The target was an ACT domain-containing protein from Motilibacter, and the sequence used may represent just one domain of it: MSDQESSFTERRWVFLADSADQPGALTSITGVFSTRGVNFDSVATSTSTPGIGTVVGLFRASERRCQQLARTLRRLEAVQRVTLRPAEDPSVRAAAVVRMPESGTFTPSAATATTWTGDGSAERPLLVQGSLRAVERVVEEARRSGGTATLTVLAL

The site ran along an exposed β-strand, with a helix on one side and further strands on the other. Facing it was a 66-residue minibinder with three strands and a helix, which started as: QKRQNVLSLNFSDKNDKGEYNITIELLILYFDEEGKVKVVLEELYGKMKYEDALKIFSKLSRRFFQ

Co-folded model of the target and the binder:
């Protein structure tokens, strides 16, 4: 019934940038976002191939702003490849660390299609991984049960 | 088989002074033949301005570009 159309609809995006292993590459990538006033909710680096690093970031922007960021990222000398996906894309992977207060425990429901270890206790924090959407559902469940969680997007 | 090092920076809850709650995580992922993952996890917590967190993250991340 609402016709509140937002002409400035932000969406959540994930970028993945493969970059040469050289000084300043990460700073150049994050600088593209900072220059445009776009802050990350999460950013990660990983290495699985010698000589090439991967940067993954979760951010909010309009589609237009996202396209501008992509063009600028692709022009960076160290950046070899840039992929952008909506956060809802099932190829977007994530991990979360969940901790329950006091002596509480928590495990994800089987329906969330995630992989996990631990039980959320102080000694064994829950580490859960899966698609970003699936991990977010686990985090929401944990928070409703009084837990805390940190969520990170992965380059897998 | 393969080892993958993941260093992440996460932002939450901006305060009145413009500082964020910061979590920096180190995940060391080991993939077995079935694709199962074993993880070594370390976490650091802080509260700081956005740009300061990025500087710290950049310095730490150089350990993974050997």
């Amino acid at each position: 019934m609402s016709d509140q159309e937002s002409s400035f609809t932000e969406r959540r995006w994930v970028f993945l940038a493969d970059s040469a292993d050289q000084p300043g590459a990460l700073t150049s990538i994050t600088g593209v976002f900072s220059t445009r006033g776009v802050n990350f909710d999460s950013v990660a680096t990983s290495t699985s191939t010698p000589g090439i690093g991967t940067v993954v970031g979760l951010f909010r922007a309009s589609e237009r702003r996202c396209q501008q960021l992509a063009r600028t990222l692709r022009r960076l000398e160290a950046v070899q490849r840039v992929t952008l996906r909506p956060a809802e894309d099932p190829s977007v992977r994530a991990a979360a660390v969940v901790r329950m207060p006091e002596s509480g425990t928590f495990t994800p429901s089987a329906a969330t299609a995630t992989t996990w270890t631990g039980d959320g206790s102080a000694e064994r924090p829950l580490l859960v991984q899966g698609s970003l959407r699936a991990v977010e559902r686990v985090v929401e469940e944990a928070r409703r049960s009084g837990g805390t969680a940190t969520l990170t997007v992965l380059a897998l | 088989q393969k080892r993958q090092n993941v260093l992440s920076l996460n932002f939450s809850d901006k305060n009145d002074k413009g500082e964020y709650n910061i979590t920096i995580e180190l995940l060391i992922l080991y993939f077995d033949e079935e694709g199962k993952v074993k993880v070594v996890l370390e976490e650091l917590y802080g509260k700081m301005k956005y740009e300061d967190a990025l500087k710290i993250f950049s310095k730490l991340s150089r350990r993974f570009f050997q």

The structures here were computed rather than measured, and every effect on binding is likewise a model's judgement of a predicted interface. Each mutant was compared with the reference, the best design up to that point, beginning with the starting sequence. Substitutions always refer to the binder.

The first mutant carried S61G and F64A in the helix, where S61 only grazed target L26 and T45, and F64 had no lasting contact. The pair was predicted to be tolerated. G61 still brushed target L26 and A64 stayed clear, so there was probably little to lose.

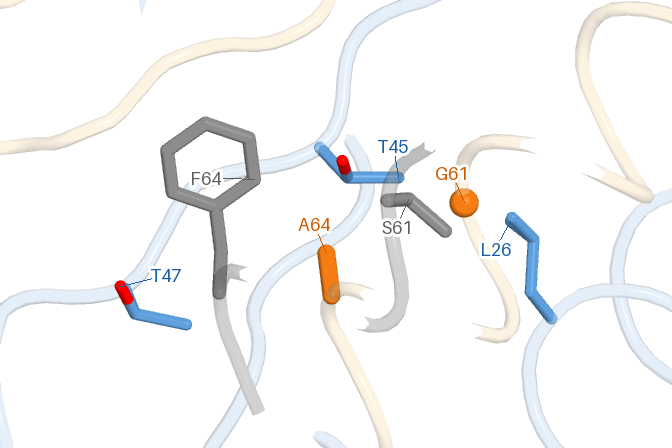
S61G and F64A near target L26, T45 and T47, with old side chains in gray, new ones in orange and target residues in blue. Each close-up shows one of several predicted models, with close polar atoms joined by dashes; some don't hold up in repeat predictions, and the text doesn't count them.

Next came F11N and F57M. In the first strand, F11 lay against target F40 and made a backbone hydrogen bond to target D41, while F57 reached from the helix to target L26, V43, A44 and T45. The prediction was of severe damage. N11 barely reached the target, M57 kept only target V43, and the backbone bond from binder N5 to target T47 disappeared. Removing two rings probably stripped away hydrophobic support for the paired strands.

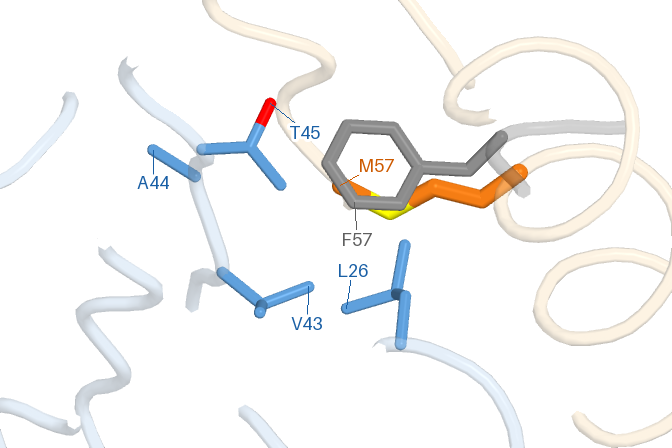
F57M with target L26, V43, A44 and T45.

L9R and F64E changed a first-strand leucine, which both packed against target V43 and bonded to its backbone, along with the helix's uninvolved F64. This mutant was predicted to be severely damaging. The binder shifted, losing backbone bonds to target T45 and T47 as its strand paired in a different register. R9 formed a salt bridge with target D41 but sat near the positive target R60, while E64 made only fleeting contact. A charge in place of the hydrophobic L9 seems the likelier cause.

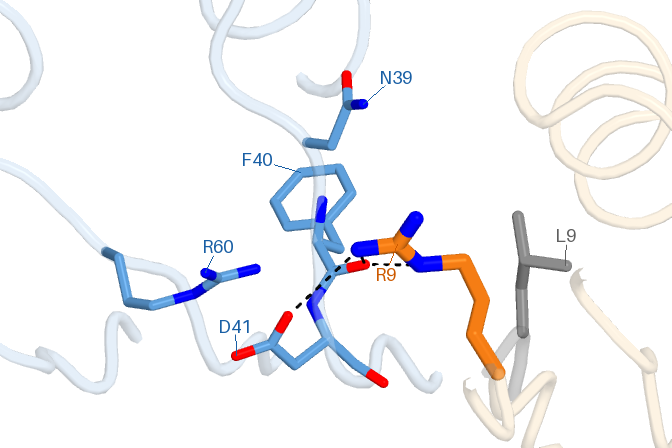
L9R with target N39, F40, D41 and R60, the old binder overlaid on the new pose.

E25D shortened a second-strand residue that hydrogen-bonded to target T152, and Q66Y replaced the terminal residue, which had no regular partner. Predicted binding was essentially unchanged. D25 bonded to target T150 instead, apparently trading one threonine for another, and Y66 only skimmed the surface.

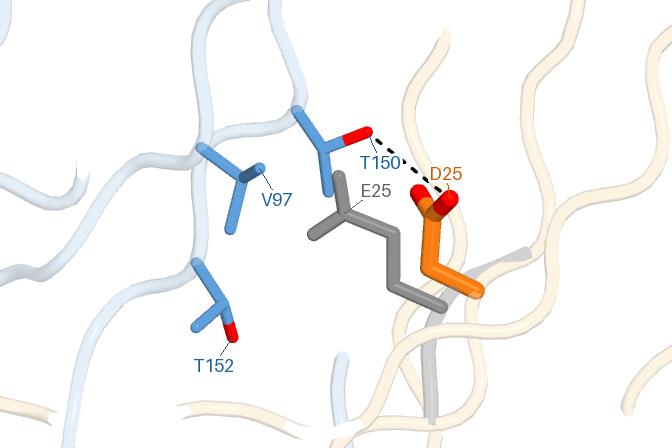
E25D with target V97, T150 and T152.

The following mutant combined E43M, at a third-strand salt bridge to target R99, with F57K, at the ring covering target L26 and V43 through T45. It was predicted to be damaging. M43 rested on target T150, and K57 touched target A44 and bonded to target T45. Those contacts presumably could not repay the loss of both an ion pair and the packing on target L26 and V43.

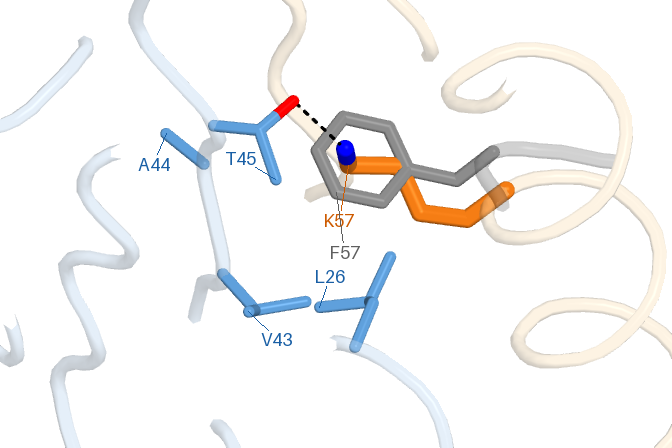
F57K with target L26, V43, A44 and T45.

L7M and L54M replaced a first-strand leucine, backbone-bonded to target T45, and a helix leucine lying on target T30. The model treated them as tolerated. M7 kept the backbone bond, and M54 spread across target T30, F40 and V43, although binder F57 lost target L26. Methionine probably preserved enough of leucine's nonpolar character.

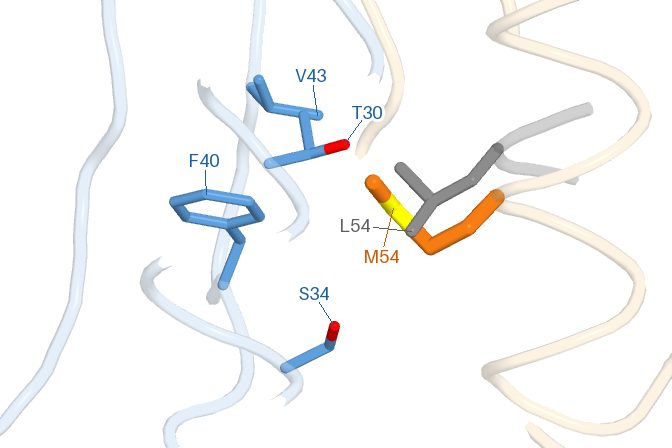
L54M with target T30, S34, F40 and V43.

In the third strand, V37E and L41E put acids where V37 had met target Q129 and L41 had met target V97. Together they were predicted to be advantageous, and this mutant became the reference. E37 hydrogen-bonded to target Q129 and lay against target L127, while E41 kept target V97 and added a salt bridge to target R99. Glutamate may suit this mixed surface because its methylenes can pack while its carboxylate reaches a polar partner. Which substitution mattered more was not resolved.

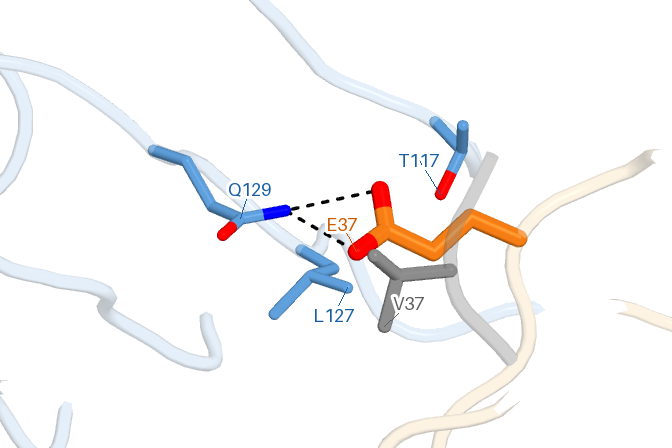
V37E with target T117, L127 and Q129, the old binder overlaid on the new pose.

Then came L7A and F65H. L7 bonded through its backbone to target T45, and F65, at the end of the helix, covered target T45, S46 and T47. The computed effect was advantageous, so both were carried into a new reference. A7 retained the backbone bond. H65 kept the ring's packing, reached target Q22, and hydrogen-bonded to target T47 and to both the side chain and backbone of target T45. A polar ring plausibly suits this hydroxyl-rich stretch, though the smaller residue at position 7 may also have helped.

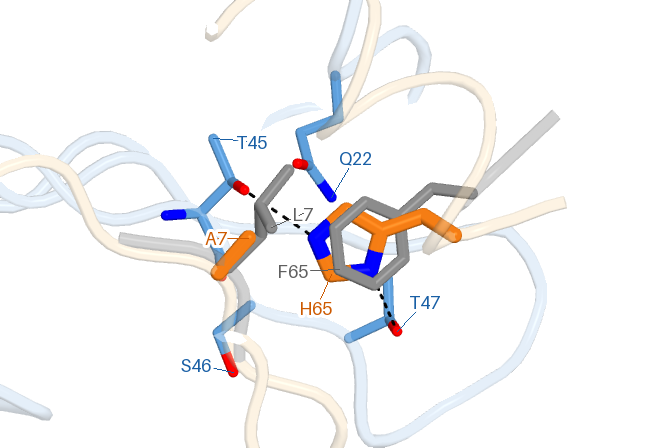
F65H and L7A with target Q22, T45, S46 and T47.

N5K changed a first-strand residue whose backbone bonded to target S46 and T47, and N21D a second-strand residue with no consistent contact. No real change was predicted. K5 kept the bond to target T47, though not to S46, and D21 stayed out of the interface. Backbone pairing probably asks little of the side chain at position 5.

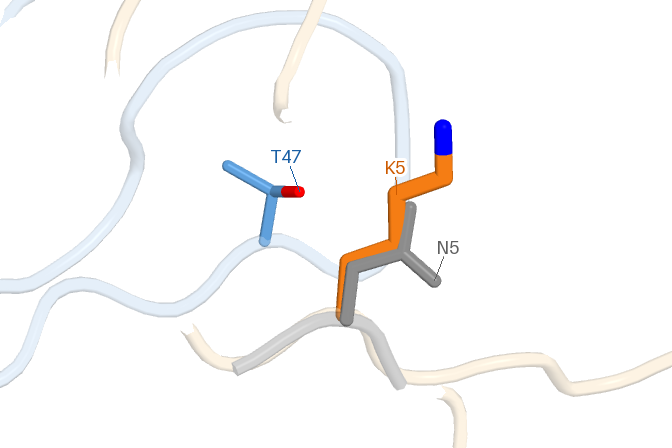
N5K with target T47.

A7L restored the leucine at the backbone bond to target T45, and R62W replaced a helix arginine resting on target P23. The combination was predicted to be damaging. L7 kept its bond and W62 covered target Q22 and P23, but binder F57 and S61 both lost target T45, and binder V6 lost target L154. The added bulk may have changed how the helix sat, with neither substitution clearly responsible.

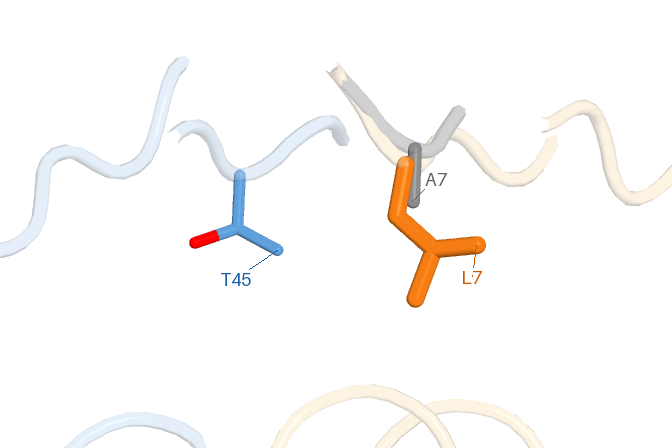
A7L with target T45.

Another mutant paired N5K, at the backbone bonds to target S46 and T47, with V6I, at the neighbouring valine that packed against target L154. It was predicted to be tolerated. K5 again held target T47, while I6 made only light contacts around target L154. Isoleucine, β-branched like valine, probably supported the strand equally well.

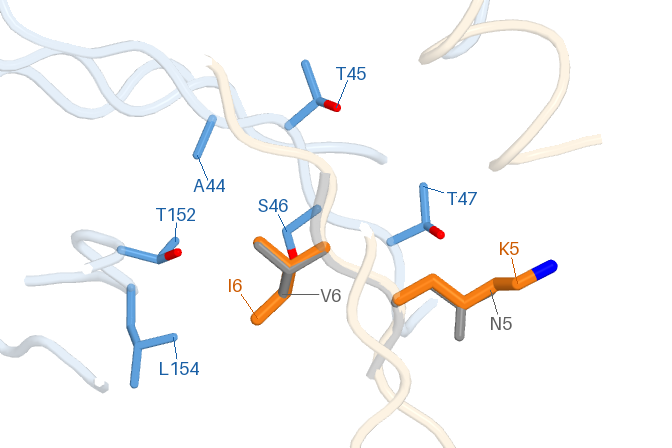
V6I and N5K with target A44, T45, S46, T47, T152 and L154.

R3L and F11L both lay in the first strand, where R3 hardly reached target T47 and S48, and F11 held target F40 and the backbone of target D41. Here the prediction was damaging. L3 remained peripheral, and L11 kept the backbone bond but no longer packed against target F40. That lost aromatic contact is the likelier explanation.

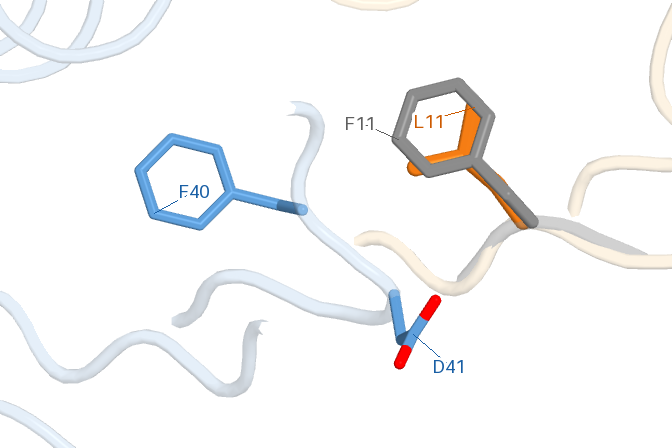
F11L with target F40 and D41.

F57W and H65V altered two helix residues. F57 covered target L26, V43 and T45, and H65 supplied hydrogen bonds to target T45 and T47. The model judged this damaging. W57 touched more of the target, adding T30 and A44, but binder L54 lost target T30. V65 still packed against the target strand without hydrogen-bonding to it. The missing bonds, crowding by tryptophan, or both could account for the result.

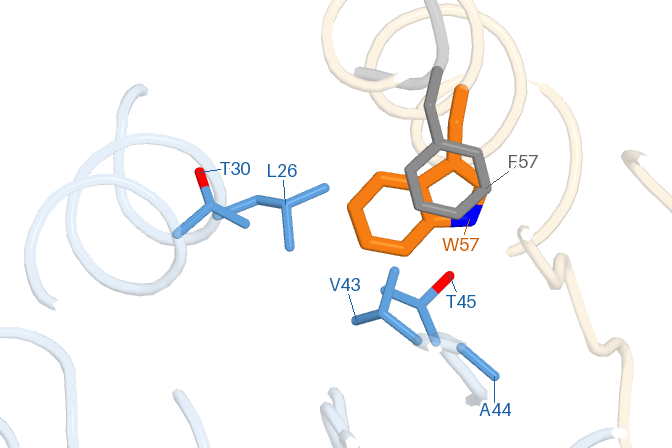
F57W with target L26, T30, V43, A44 and T45.

N10Y and E25Y placed tyrosines in the first and second strands, where N10 had lightly touched target D41, S42, T150 and L151, and E25 had rested on target T150. Their predicted effect was damaging. Y10 gained no firm contact. Y25 covered target T150 through T152, but binder contacts with target L127 and L154 were lost, suggesting that the rings held the two sheets apart.

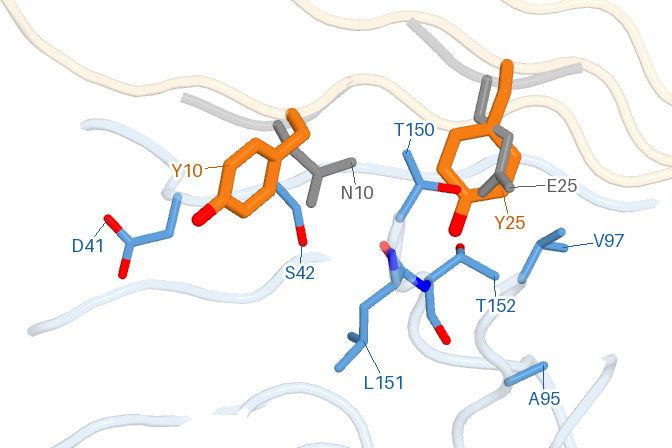
E25Y and N10Y with target D41, S42, A95, V97, T150, L151 and T152.

E43D and E51M changed a third-strand glutamate, now bonded to target T150, and a helix glutamate bonded to target S34. Both were predicted to be tolerated in combination. Neither new residue kept its hydrogen bond, but binder E25 and E41 picked up bonds to target T150, perhaps compensating.

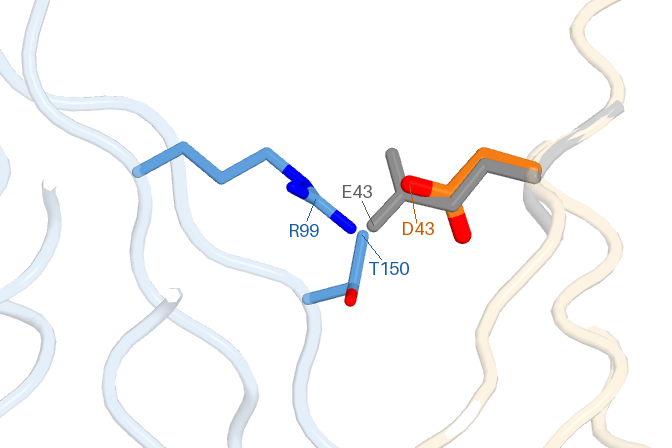
E43D with target R99 and T150.

V6A trimmed the valine against target L154, while E51W enlarged the residue bonded to target S34. The computed outcome was severely damaging. A6 scarcely reached target L154. W51 packed against target T30 and S34 and still bonded to the serine, yet binder F11 lost target F40. Since other mutants had lost firm contact with target L154 without predicted harm, that alone seems insufficient. Alanine may have weakened the strand, or tryptophan may have disturbed the packing near target F40.

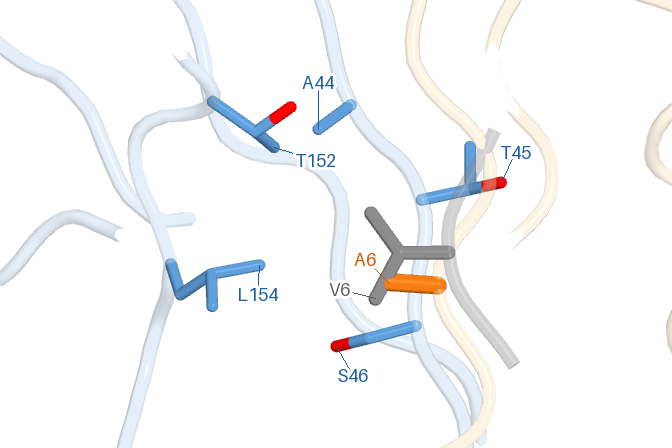
V6A with target A44, T45, S46, T152 and L154.

V6I and E25S revisited the residues lying on target L154 and T150, respectively. Predicted binding stayed level. I6 packed against target S46 and L154, whereas S25 largely withdrew from target T150, suggesting that position 25 contributed little.

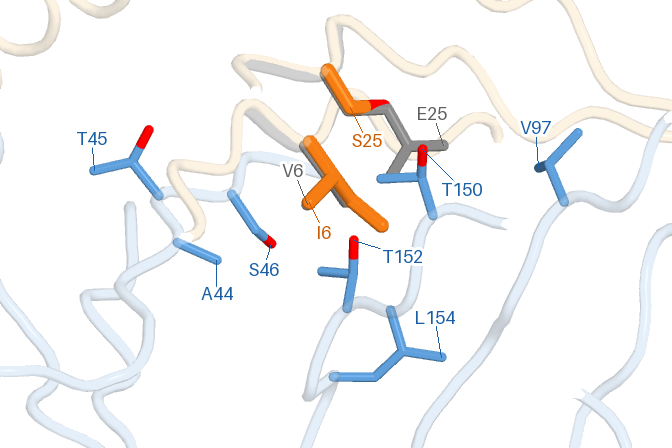
V6I and E25S with target A44, S46, V97, T150, T152 and L154.

R3H and E25D changed the arginine on the fringe of target T47 and S48 and the glutamate against target T150. These were predicted to be tolerated. H3 stayed marginal, and D25 added a hydrogen bond to target T150 with no evident benefit, perhaps because water serves such exposed groups equally well.

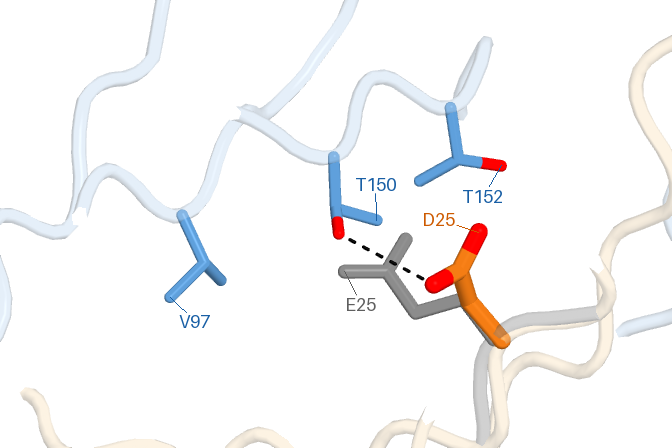
E25D with target V97, T150 and T152.

The best design overall therefore carried L7A, V37E, L41E and F65H. It was predicted to bind far better than the start, with a confidently modelled interface, and its sequence was: QKRQNVASLNFSDKNDKGEYNITIELLILYFDEEGKEKVVEEELYGKMKYEDALKIFSKLSRRFHQ

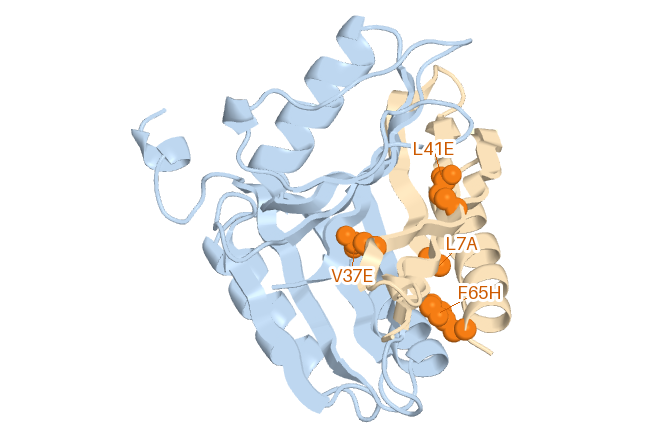
The final complex, with the target in pale blue, the binder in pale orange and side chains that differ from the start as orange spheres.

What the predictions favored, above all, was a binder strand paired in register, with positions 5, 7, 9 and 11 bonded to the backbone of target T47, T45, V43 and D41. Hydrophobic side chains supported that pairing: leucine at 9 on target V43, phenylalanine at 11 on target F40, and phenylalanine at 57 over target L26, V43 and T45. Valine or isoleucine suited position 6, and leucine or methionine position 54.

Around that core, the predictions favored polar partners: glutamates at 37 and 41 for target Q129 and R99, and histidine at 65 for target T45 and T47, together with a small residue at 7. They argued against a charge at 9 or 57, replacing either core phenylalanine, shrinking position 6, or adding bulky aromatics at 10, 25, 51 or 62. Because substitutions always came in pairs, these preferences remain inferences, but touching more of the target was not enough to improve predicted binding.